Target, a bacterial acyl-CoA thioesterase: MRLEDSSLTLRVRPNDLDSLGHVNNATVLEYLETGRWAWLEQNGMRQGAAVIGLTLRVEVDYLKEISPPDVVIWTHLEEPTPEELGDAEAVNYRVRFHQKILVGTARQVAVEAHVQAGFVRAADRSLCSVQEFLEAARLPKS

Starting design, a 93-residue minibinder: RRLVRATVFLPGGRFLDIELDPERLVLRPAAADEGEAPDIRIASASVRESESELGRRFEAEFELDGQRYELTLIPLRNTDRGAVVGSLRRLPN

Predicted structure:
């Protein structure tokens, strides 16, 4: 099972900045969410059409300030455990993303985050198991 | 002229800043990291274009340190943030 990490390159807009010229902490969460959105789209799971994503827990380390001109958001899905893969009843429905926001020409890590998410089917609001989510995310787009 | 700029991740924690001319289908490194940048060759003839729901999709292959990679770039349609989704996949040798 091979899911590709994504990178999302975004420009930092003046409206993203606080009075000190740095991206505020709440906007960092929006960057992270956009990064997960990009990961889903790249791996064949369209937001809002067939599944609805639920953000359940976000842990963020704010390591460096973020300033113009751009950021790169790296998004990686952590390897599920065997117990999560074998859970057809979706008792362990959470998937885990590891994300970083990189800044500057040296692309230093400014933010590191770990995010737990769950997914429901749009048609009937039922939970997707981890296995079901991974199967849906593996569908190629061509 | 609107060039597509993005950063993609290489194994071992390194980055590649790239620049794509979508009209000429030319992909080249945009910047090296702090003087330890690998020598990367991306032939313009290897860039392929297709259409996706997110926007135009560009694919290219290159080699670095004896390893082949496939690059995918998608500049997102209808955004004024210059958003580009990128991925890099290691290919079998």
């Amino acid at each position: 099972m091979r899911l590709e990490d994504s990178s999302l390159t975004l420009r930092v807009r003046p409206n993203d900045l606080d009075s000190l010229g740095h991206v505020n902490n709440a906007t960092v969460l929006e960057y992270l969410e956009t990064g997960r959105w990009a990961w889903l789209e790249q791996n064949g799971m369209r937001q809002g059409a067939a599944v609805i994503g639920l953000t359940l827990r976000v842990e963020v380390d704010y390591l460096k300030e973020i300033s113009p001109p751009d950021v790169v958001i790296w998004t990686h899905l952590e390897e599920p455990t065997p117990e999560e893969l074998g859970d057809a009843e979706a008792v362990n429905y959470r998937v885990r993303f590891h994300q970083k926001i990189l800044v500057g020409t040296a692309r230093q890590v400014a933010v590191e985050a770990h995010v737990q998410a769950g997914f429901v089917r749009a048609a009937d609001r039922s939970l997707c198991s981890v296995q079901e989510f991974l199967e849906a995310a593996r569908l190629p787009k061509s | 002229r609107r060039l597509v700029r993005a950063t993609v991740f290489l194994p071992g924690g390194r980055f590649l800043d790239i620049e794509l001319d979508p009209e000429r289908l030319v992909l080249r490194p945009a910047a090296a990291d702090e003087g330890e940048a690998p020598d990367i060759r991306i032939a313009s003839a290897s860039v392929r274009e297709s259409e996706s729901e997110l926007g135009r999709r560009f694919e290219a292959e290159f080699e670095l340190d004896g390893q082949r990679y496939e690059l995918t770039l998608i500049p997102l349609r209808n955004t004024d943030r210059g958003a580009v989704v990128g991925s890099l996949r290691r290919l079998p040798n």

The site centres on target strand S6–R11, which pairs backbone to backbone with binder R81, V84 and G86. On one side, binder F9 covers a hydrophobic patch of target V72, W74 and L102, close to R107. On the other, binder L54, V85 and S87 meet a target helix carrying A38, E41 and Q42. All structures and effects here come from computation, and none has been measured. Each step makes one or more swaps in the parent, the best design so far.

Step 1, R81→L/L88→F, is predicted to weaken binding. Binder loop residue R81 pairs with the backbone of target R11 and forms a salt bridge with D16, while binder L88 only grazes target E4. The variant cannot be placed reliably. Leucine cannot make that salt bridge, a plausible cost, though neither swap is tested alone.

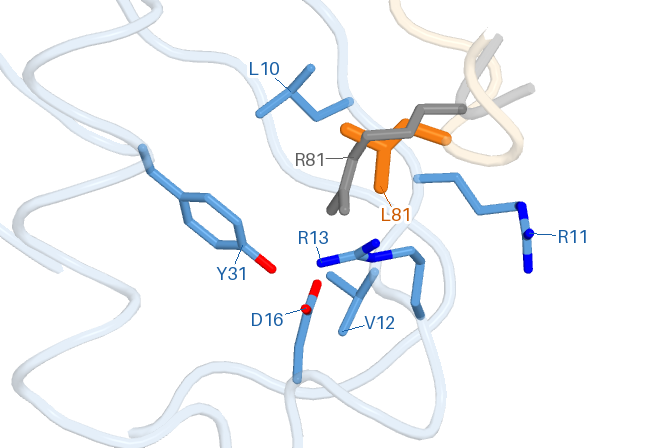
R81→L, with the old side chain in gray, the new one in orange and target residues, including R11, R13 and D16, in blue. Each close-up shows one of several predicted models, with close polar atoms joined by dashes; the text follows the consensus of the predictions, so the two can differ.

Step 2, F9→M/F15→Y, is predicted to boost binding. On the binder's first strand, methionine keeps the contact with target W74, covers less of the patch and gains a backbone hydrogen bond to target S7. On the second strand, tyrosine still lies against target R107, adds packing on A106 and hydrogen bonds to the T105 backbone. Binder T7 and G86 each lose a bond to target S7. The new hydroxyl and the more flexible methionine could both contribute, and this design becomes the parent.

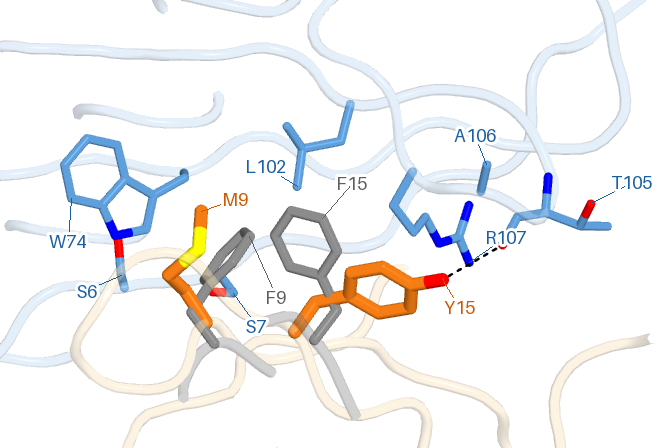
F9→M/F15→Y with target S7, W74, L102 and T105–R107.

Step 3, Y15→F/V47→A/G86→A, is predicted to be very damaging. It removes the hydroxyl that reaches target T105, trims a loop residue with no lasting target contact, and adds a methyl where the binder's eighth strand pairs with target S7. No dependable complex emerges, so the blame cannot be divided.

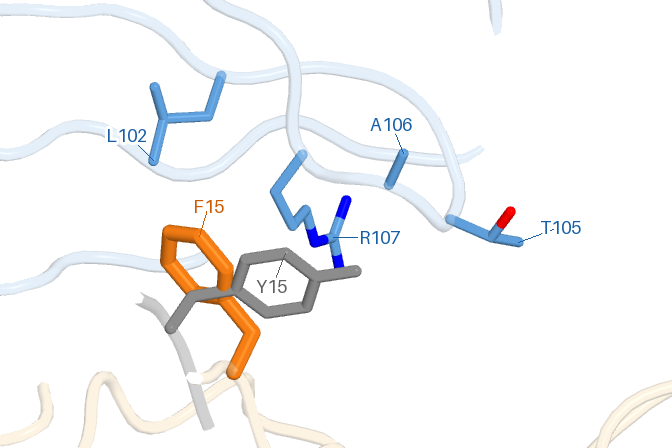
Y15→F with target L102 and T105–R107.

In step 4, M9→P/Y15→F is predicted to diminish binding sharply. Proline still touches target W74, but the backbone bond to target S7 goes. It has no amide hydrogen and fits strands poorly, which may explain much of the loss. Binder F15 rests on target L102 and R107 without bonding to T105.

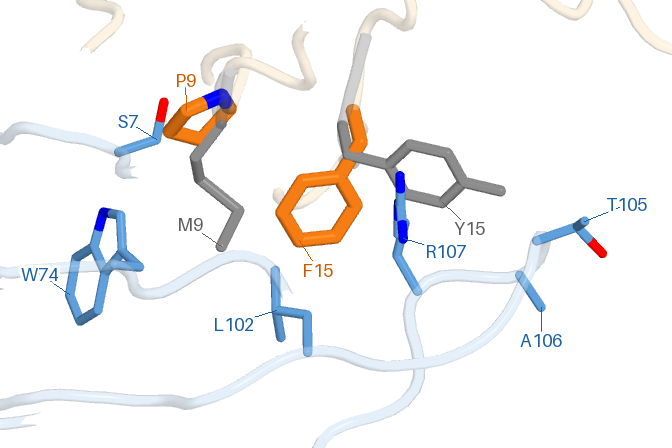
M9→P/Y15→F with target S7, W74, L102 and R107.

Step 5 is G86→S, which is predicted to bind far worse. The parent's glycine pairs with target S7, and the serine variant finds no reliable placement. This parent seems to accommodate a side chain there poorly, although no new contacts are available to show why.

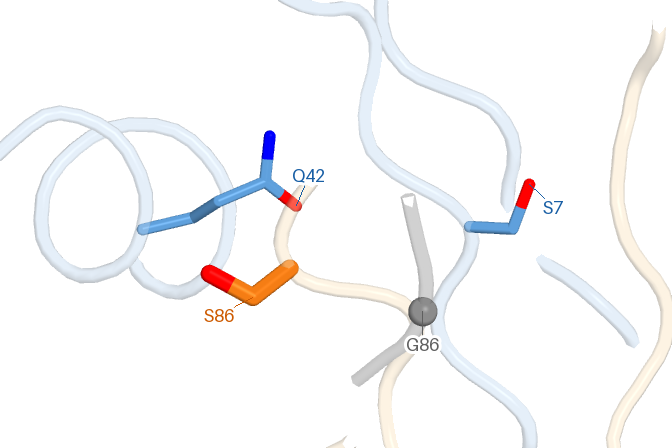
G86→S, laid onto the parent's pose, with target S7 and Q42.

Step 6, V85→S, is predicted to strengthen binding. This eighth-strand valine leans on target Q42, whereas serine only brushes Q42 and S6–L8. Binder Y15 also gains a hydrogen bond to the backbone of target A106. A small polar residue may suit the space beside the glutamine better than a branched hydrophobic one. S85 is carried forward.

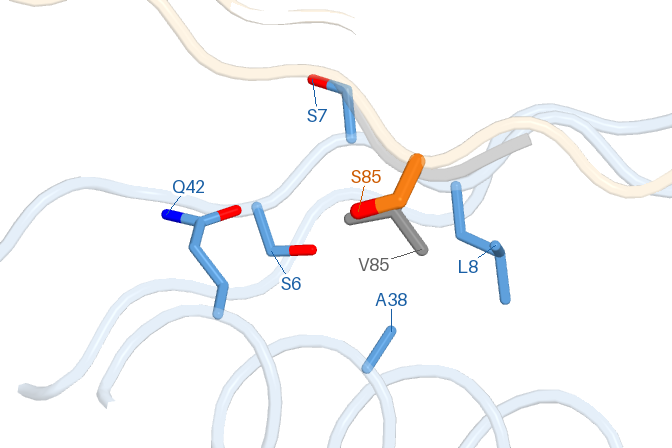
V85→S with target S6–L8, A38 and Q42.

Step 7, L54→N, is predicted to be tolerated, with no real gain. The loop leucine packs against target E41, while asparagine hardly reaches E41 or R46. Binder I74 and S85 pick up contacts with the target helix, perhaps offsetting this and the lost bond from binder Y15 to target A106. The parent stays.

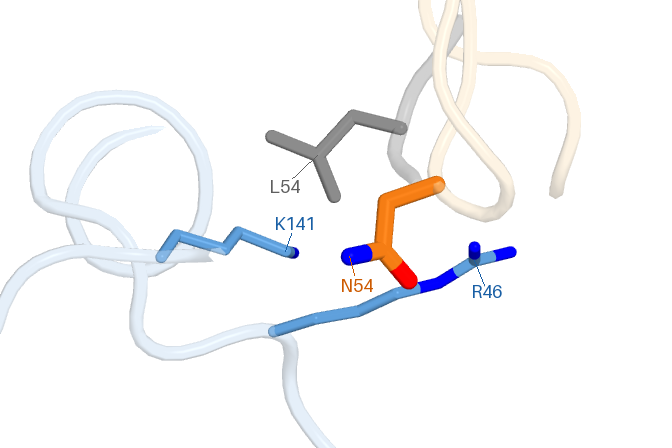
L54→N with target R46 and K141, the old binder laid onto the new pose.

With Y15→F/S85→V/G86→S, step 8 is predicted to weaken binding greatly. It deletes the hydroxyl that bonds to target T105 and A106, restores valine beside target Q42 and repeats the swap from step 5. The pose is too uncertain to interpret, and any of the three could contribute.

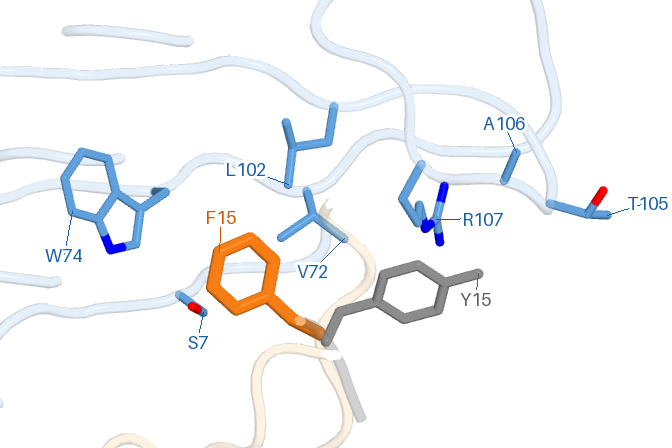
Y15→F with target W74, L102 and T105–R107.

Step 9, M9→E/Y15→F/G86→A, is predicted to bind much worse. Glutamate hydrogen bonds to target W74 but gives up methionine's packing on W74 and L102 and its backbone bond to S7. A charge on this hydrophobic patch is probably costly. Binder F15 loses both bonds to the target loop, while A86 keeps the pairing with target S7.

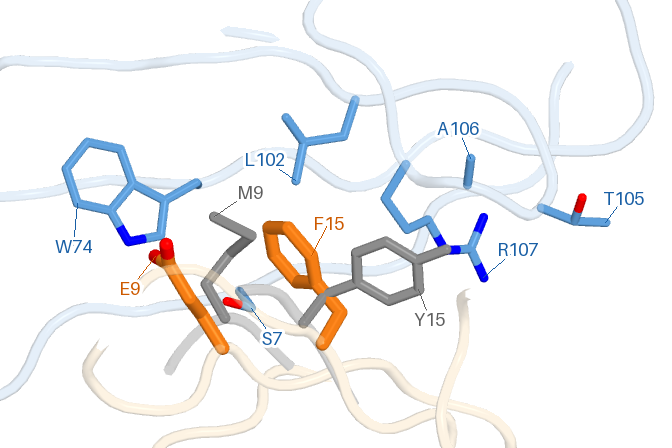
M9→E/Y15→F with target S7, W74, L102 and T105–R107.

In step 10, A6→L/D17→E/S85→R is predicted to be severely damaging. All three strand residues touch the target only lightly in the parent: A6 at target T9, D17 at target R107, and S85 between the target's strand and Q42. Each gets larger, so crowding is possible, but there is no trustworthy pose to confirm it.

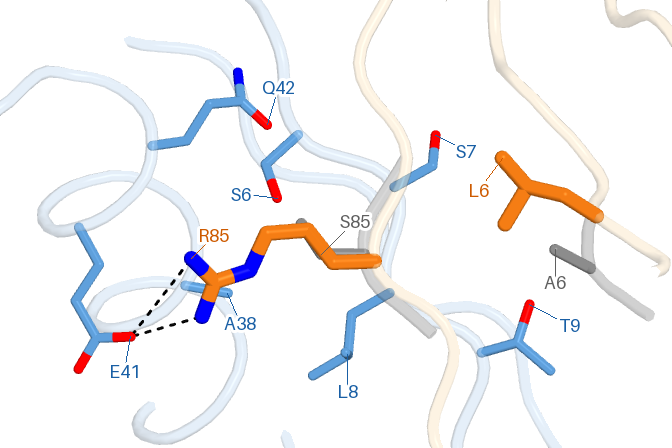
A6→L/S85→R with target S6–T9, A38, E41 and Q42.

Step 11, M9→T/L54→H, is predicted to diminish binding greatly. Threonine hydrogen bonds to target S7 but seems too short to cover W74 and L102, and nearby binder Y15 loses both its hydrogen bonds. Histidine moves the binder loop's contact from target E41 to R46. Uncovering the patch is a likely cost, though the swaps are not separated.

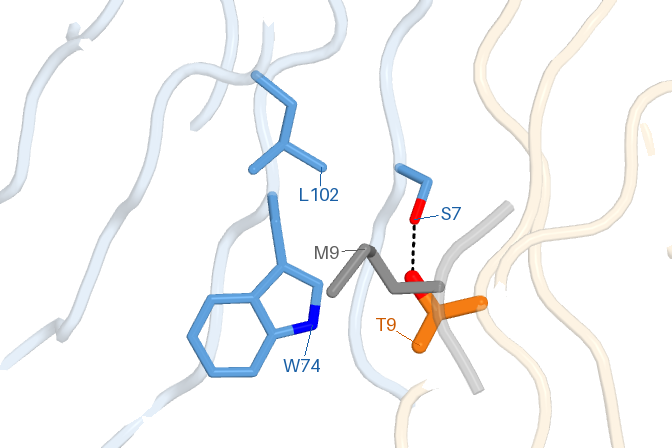
M9→T with target S7, W74 and L102.

Step 12, P75→V/L76→Y/G86→S, is predicted to be advantageous. On the seventh strand, L76 only skims target L8, whereas tyrosine packs against target E41 and hydrogen bonds to it. Binder S86 keeps the pairing with target S7 and adds a side-chain bond to its backbone, while binder T72 and S85 gain backbone bonds to target Q42. Position 75 makes no steady contact either way.

G86→S alone was very damaging in step 5, so its effect appears to depend on its surroundings, which now include binder V75, Y76 and S85. Removing the proline might let the strands settle differently. All three swaps enter the parent.

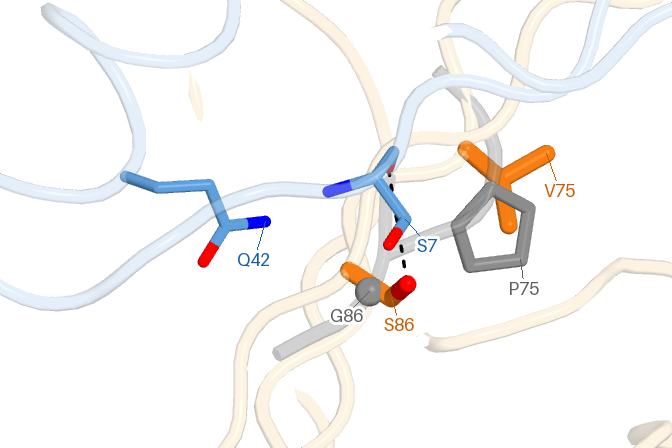
P75→V/G86→S with target S7 and Q42.

Step 13, Y15→F, is predicted to leave binding about the same. The ring still packs against target A106 and R107, though the bonds to the T105 and A106 backbones go. The hydroxyl thus looks dispensable here, suggesting that earlier losses involving Y15→F owed more to the accompanying swaps. The parent keeps Y15.

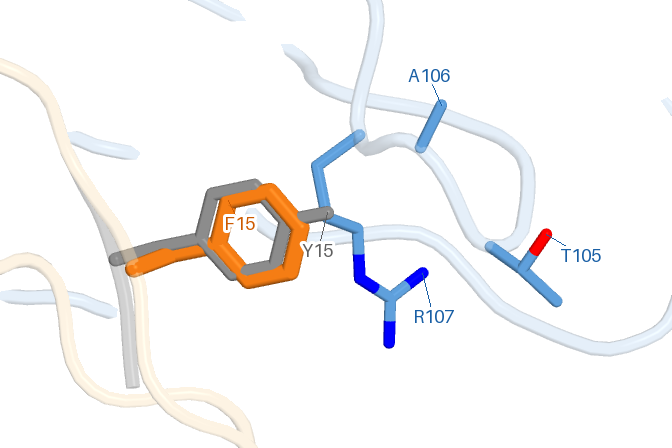
Y15→F with target T105, A106 and R107.

In step 14, V8→F/S86→T is predicted to bind worse. Binder position 8 only grazes target S7 with either residue. Threonine preserves the strand pairing but loses serine's side-chain bond to the target S7 backbone, perhaps because its methyl restricts the hydroxyl. The bulky phenylalanine may also cost something.

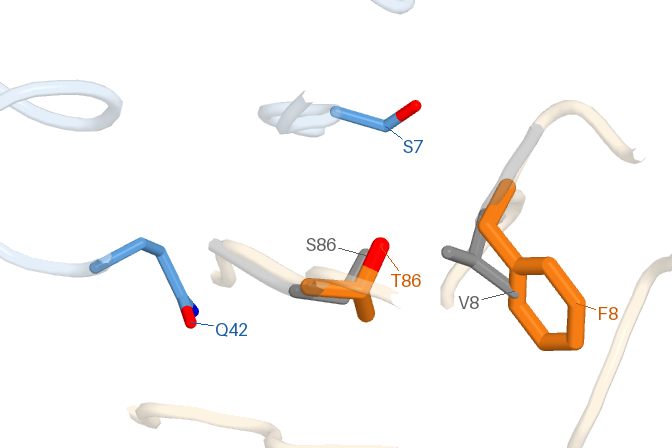
V8→F/S86→T with target S7 and Q42.

Step 15, L54→K/L88→Y, is predicted to be neutral. Lysine keeps the packing on target E41 but not R46, and tyrosine, like leucine, scarcely reaches target E4. Binder M9 and Y15 shed some contacts, while S87 gains a bond to the target D5 backbone. Both swapped positions look permissive, and neither change is kept.

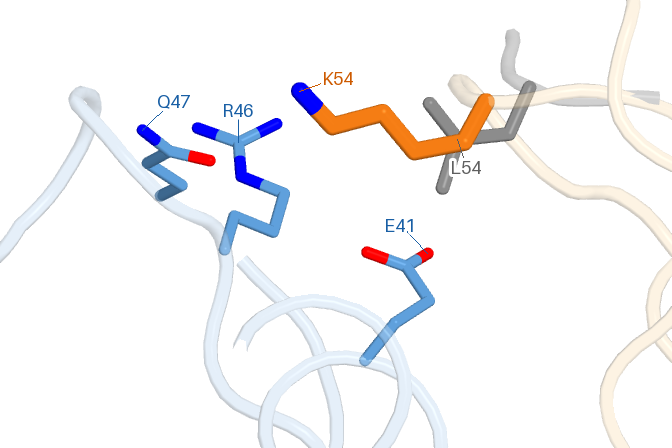
L54→K with target E41, R46 and Q47.

Step 16, Y76→L/S85→V, is predicted to weaken binding sharply. Leucine gives up the packing and hydrogen bond at target E41. Valine lies against target A38 and Q42 but loses serine's bonds to Q42, and binder T72 loses its own. Together, these reversions suggest that polar contacts with the helix matter.

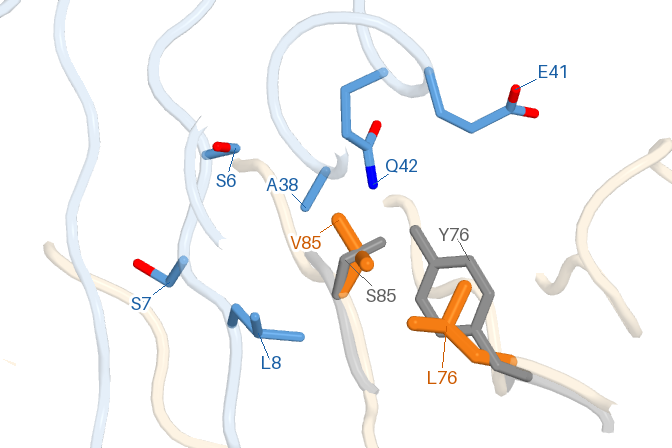
Y76→L/S85→V with target L8, A38, E41 and Q42.

With M9→Y/S85→V, step 17 is predicted to bind far worse. Tyrosine makes the same kinds of contact as methionine with target S7, W74 and L102, so the contacts reveal no penalty there. Valine packs on target L8, A38 and Q42 and keeps the backbone bond to Q42, but cannot make the side-chain one. That fits a preference for serine without clearing the tyrosine.

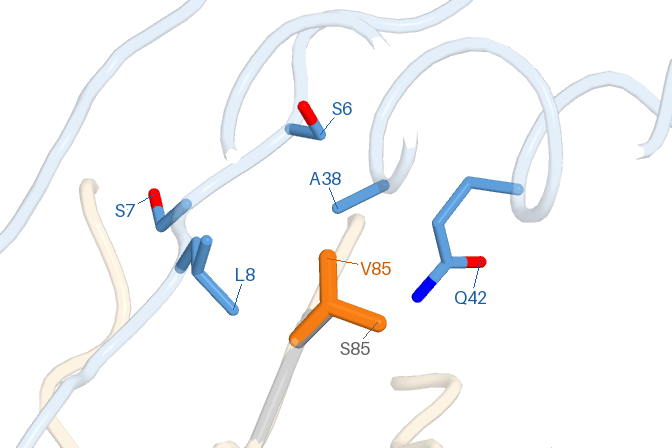
S85→V with target S6–L8, A38 and Q42.

Step 18, M9→F/S85→I/L88→V, is predicted to be highly damaging. Phenylalanine spreads over target V72, W74 and L102 but loses the backbone bond to S7, and binder Y15 loosens its hold on the target loop. Isoleucine trades the bonds to target Q42 for packing on A38 and E41. Binder position 88 remains marginal. Extra hydrophobic contact apparently does not repay the lost hydrogen bonds.

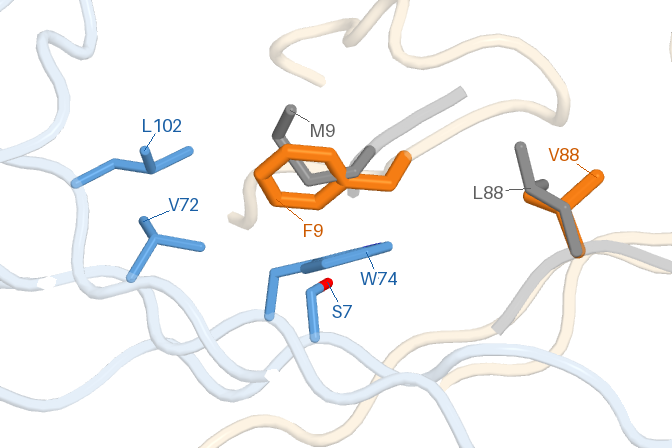
M9→F/L88→V with target S7, V72, W74 and L102.

The best design comes from step 12, carries F9→M/F15→Y/P75→V/L76→Y/V85→S/G86→S, and is predicted to bind far better than the start: RRLVRATVMLPGGRYLDIELDPERLVLRPAAADEGEAPDIRIASASVRESESELGRRFEAEFELDGQRYELTLIVYRNTDRGAVSSSLRRLPN

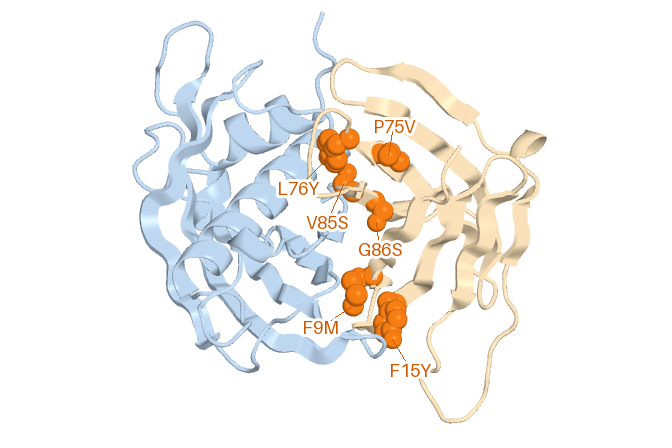
The final complex, with the target in pale blue, the binder in pale orange and side chains that differ from the start as orange spheres.

The predictions favor a binder that pairs its backbone with target S7, T9 and R11 through positions 86, 84 and 81, flanked by salt bridges from binder R81, D80 and E53 to target D16, R13 and R46, respectively. They favor flexible, hydrophobic methionine at binder 9 over target W74 and L102, and an aromatic ring at binder 15 against target A106 and R107, with its hydroxyl optional. The target helix is best met by hydrogen-bonding residues: tyrosine at binder 76 for E41 and serine at binder 85 for Q42. Serine at binder 86 is favored only in the company of V75, Y76 and S85, while positions 54 and 88 allow some variety.

The binder choices to avoid, mostly judged from combined swaps, are proline, charged or short polar residues at 9, bulky or hydrophobic residues at 85, threonine at 86 and loss of R81. Aromatic rings at 9 show no predicted advantage either.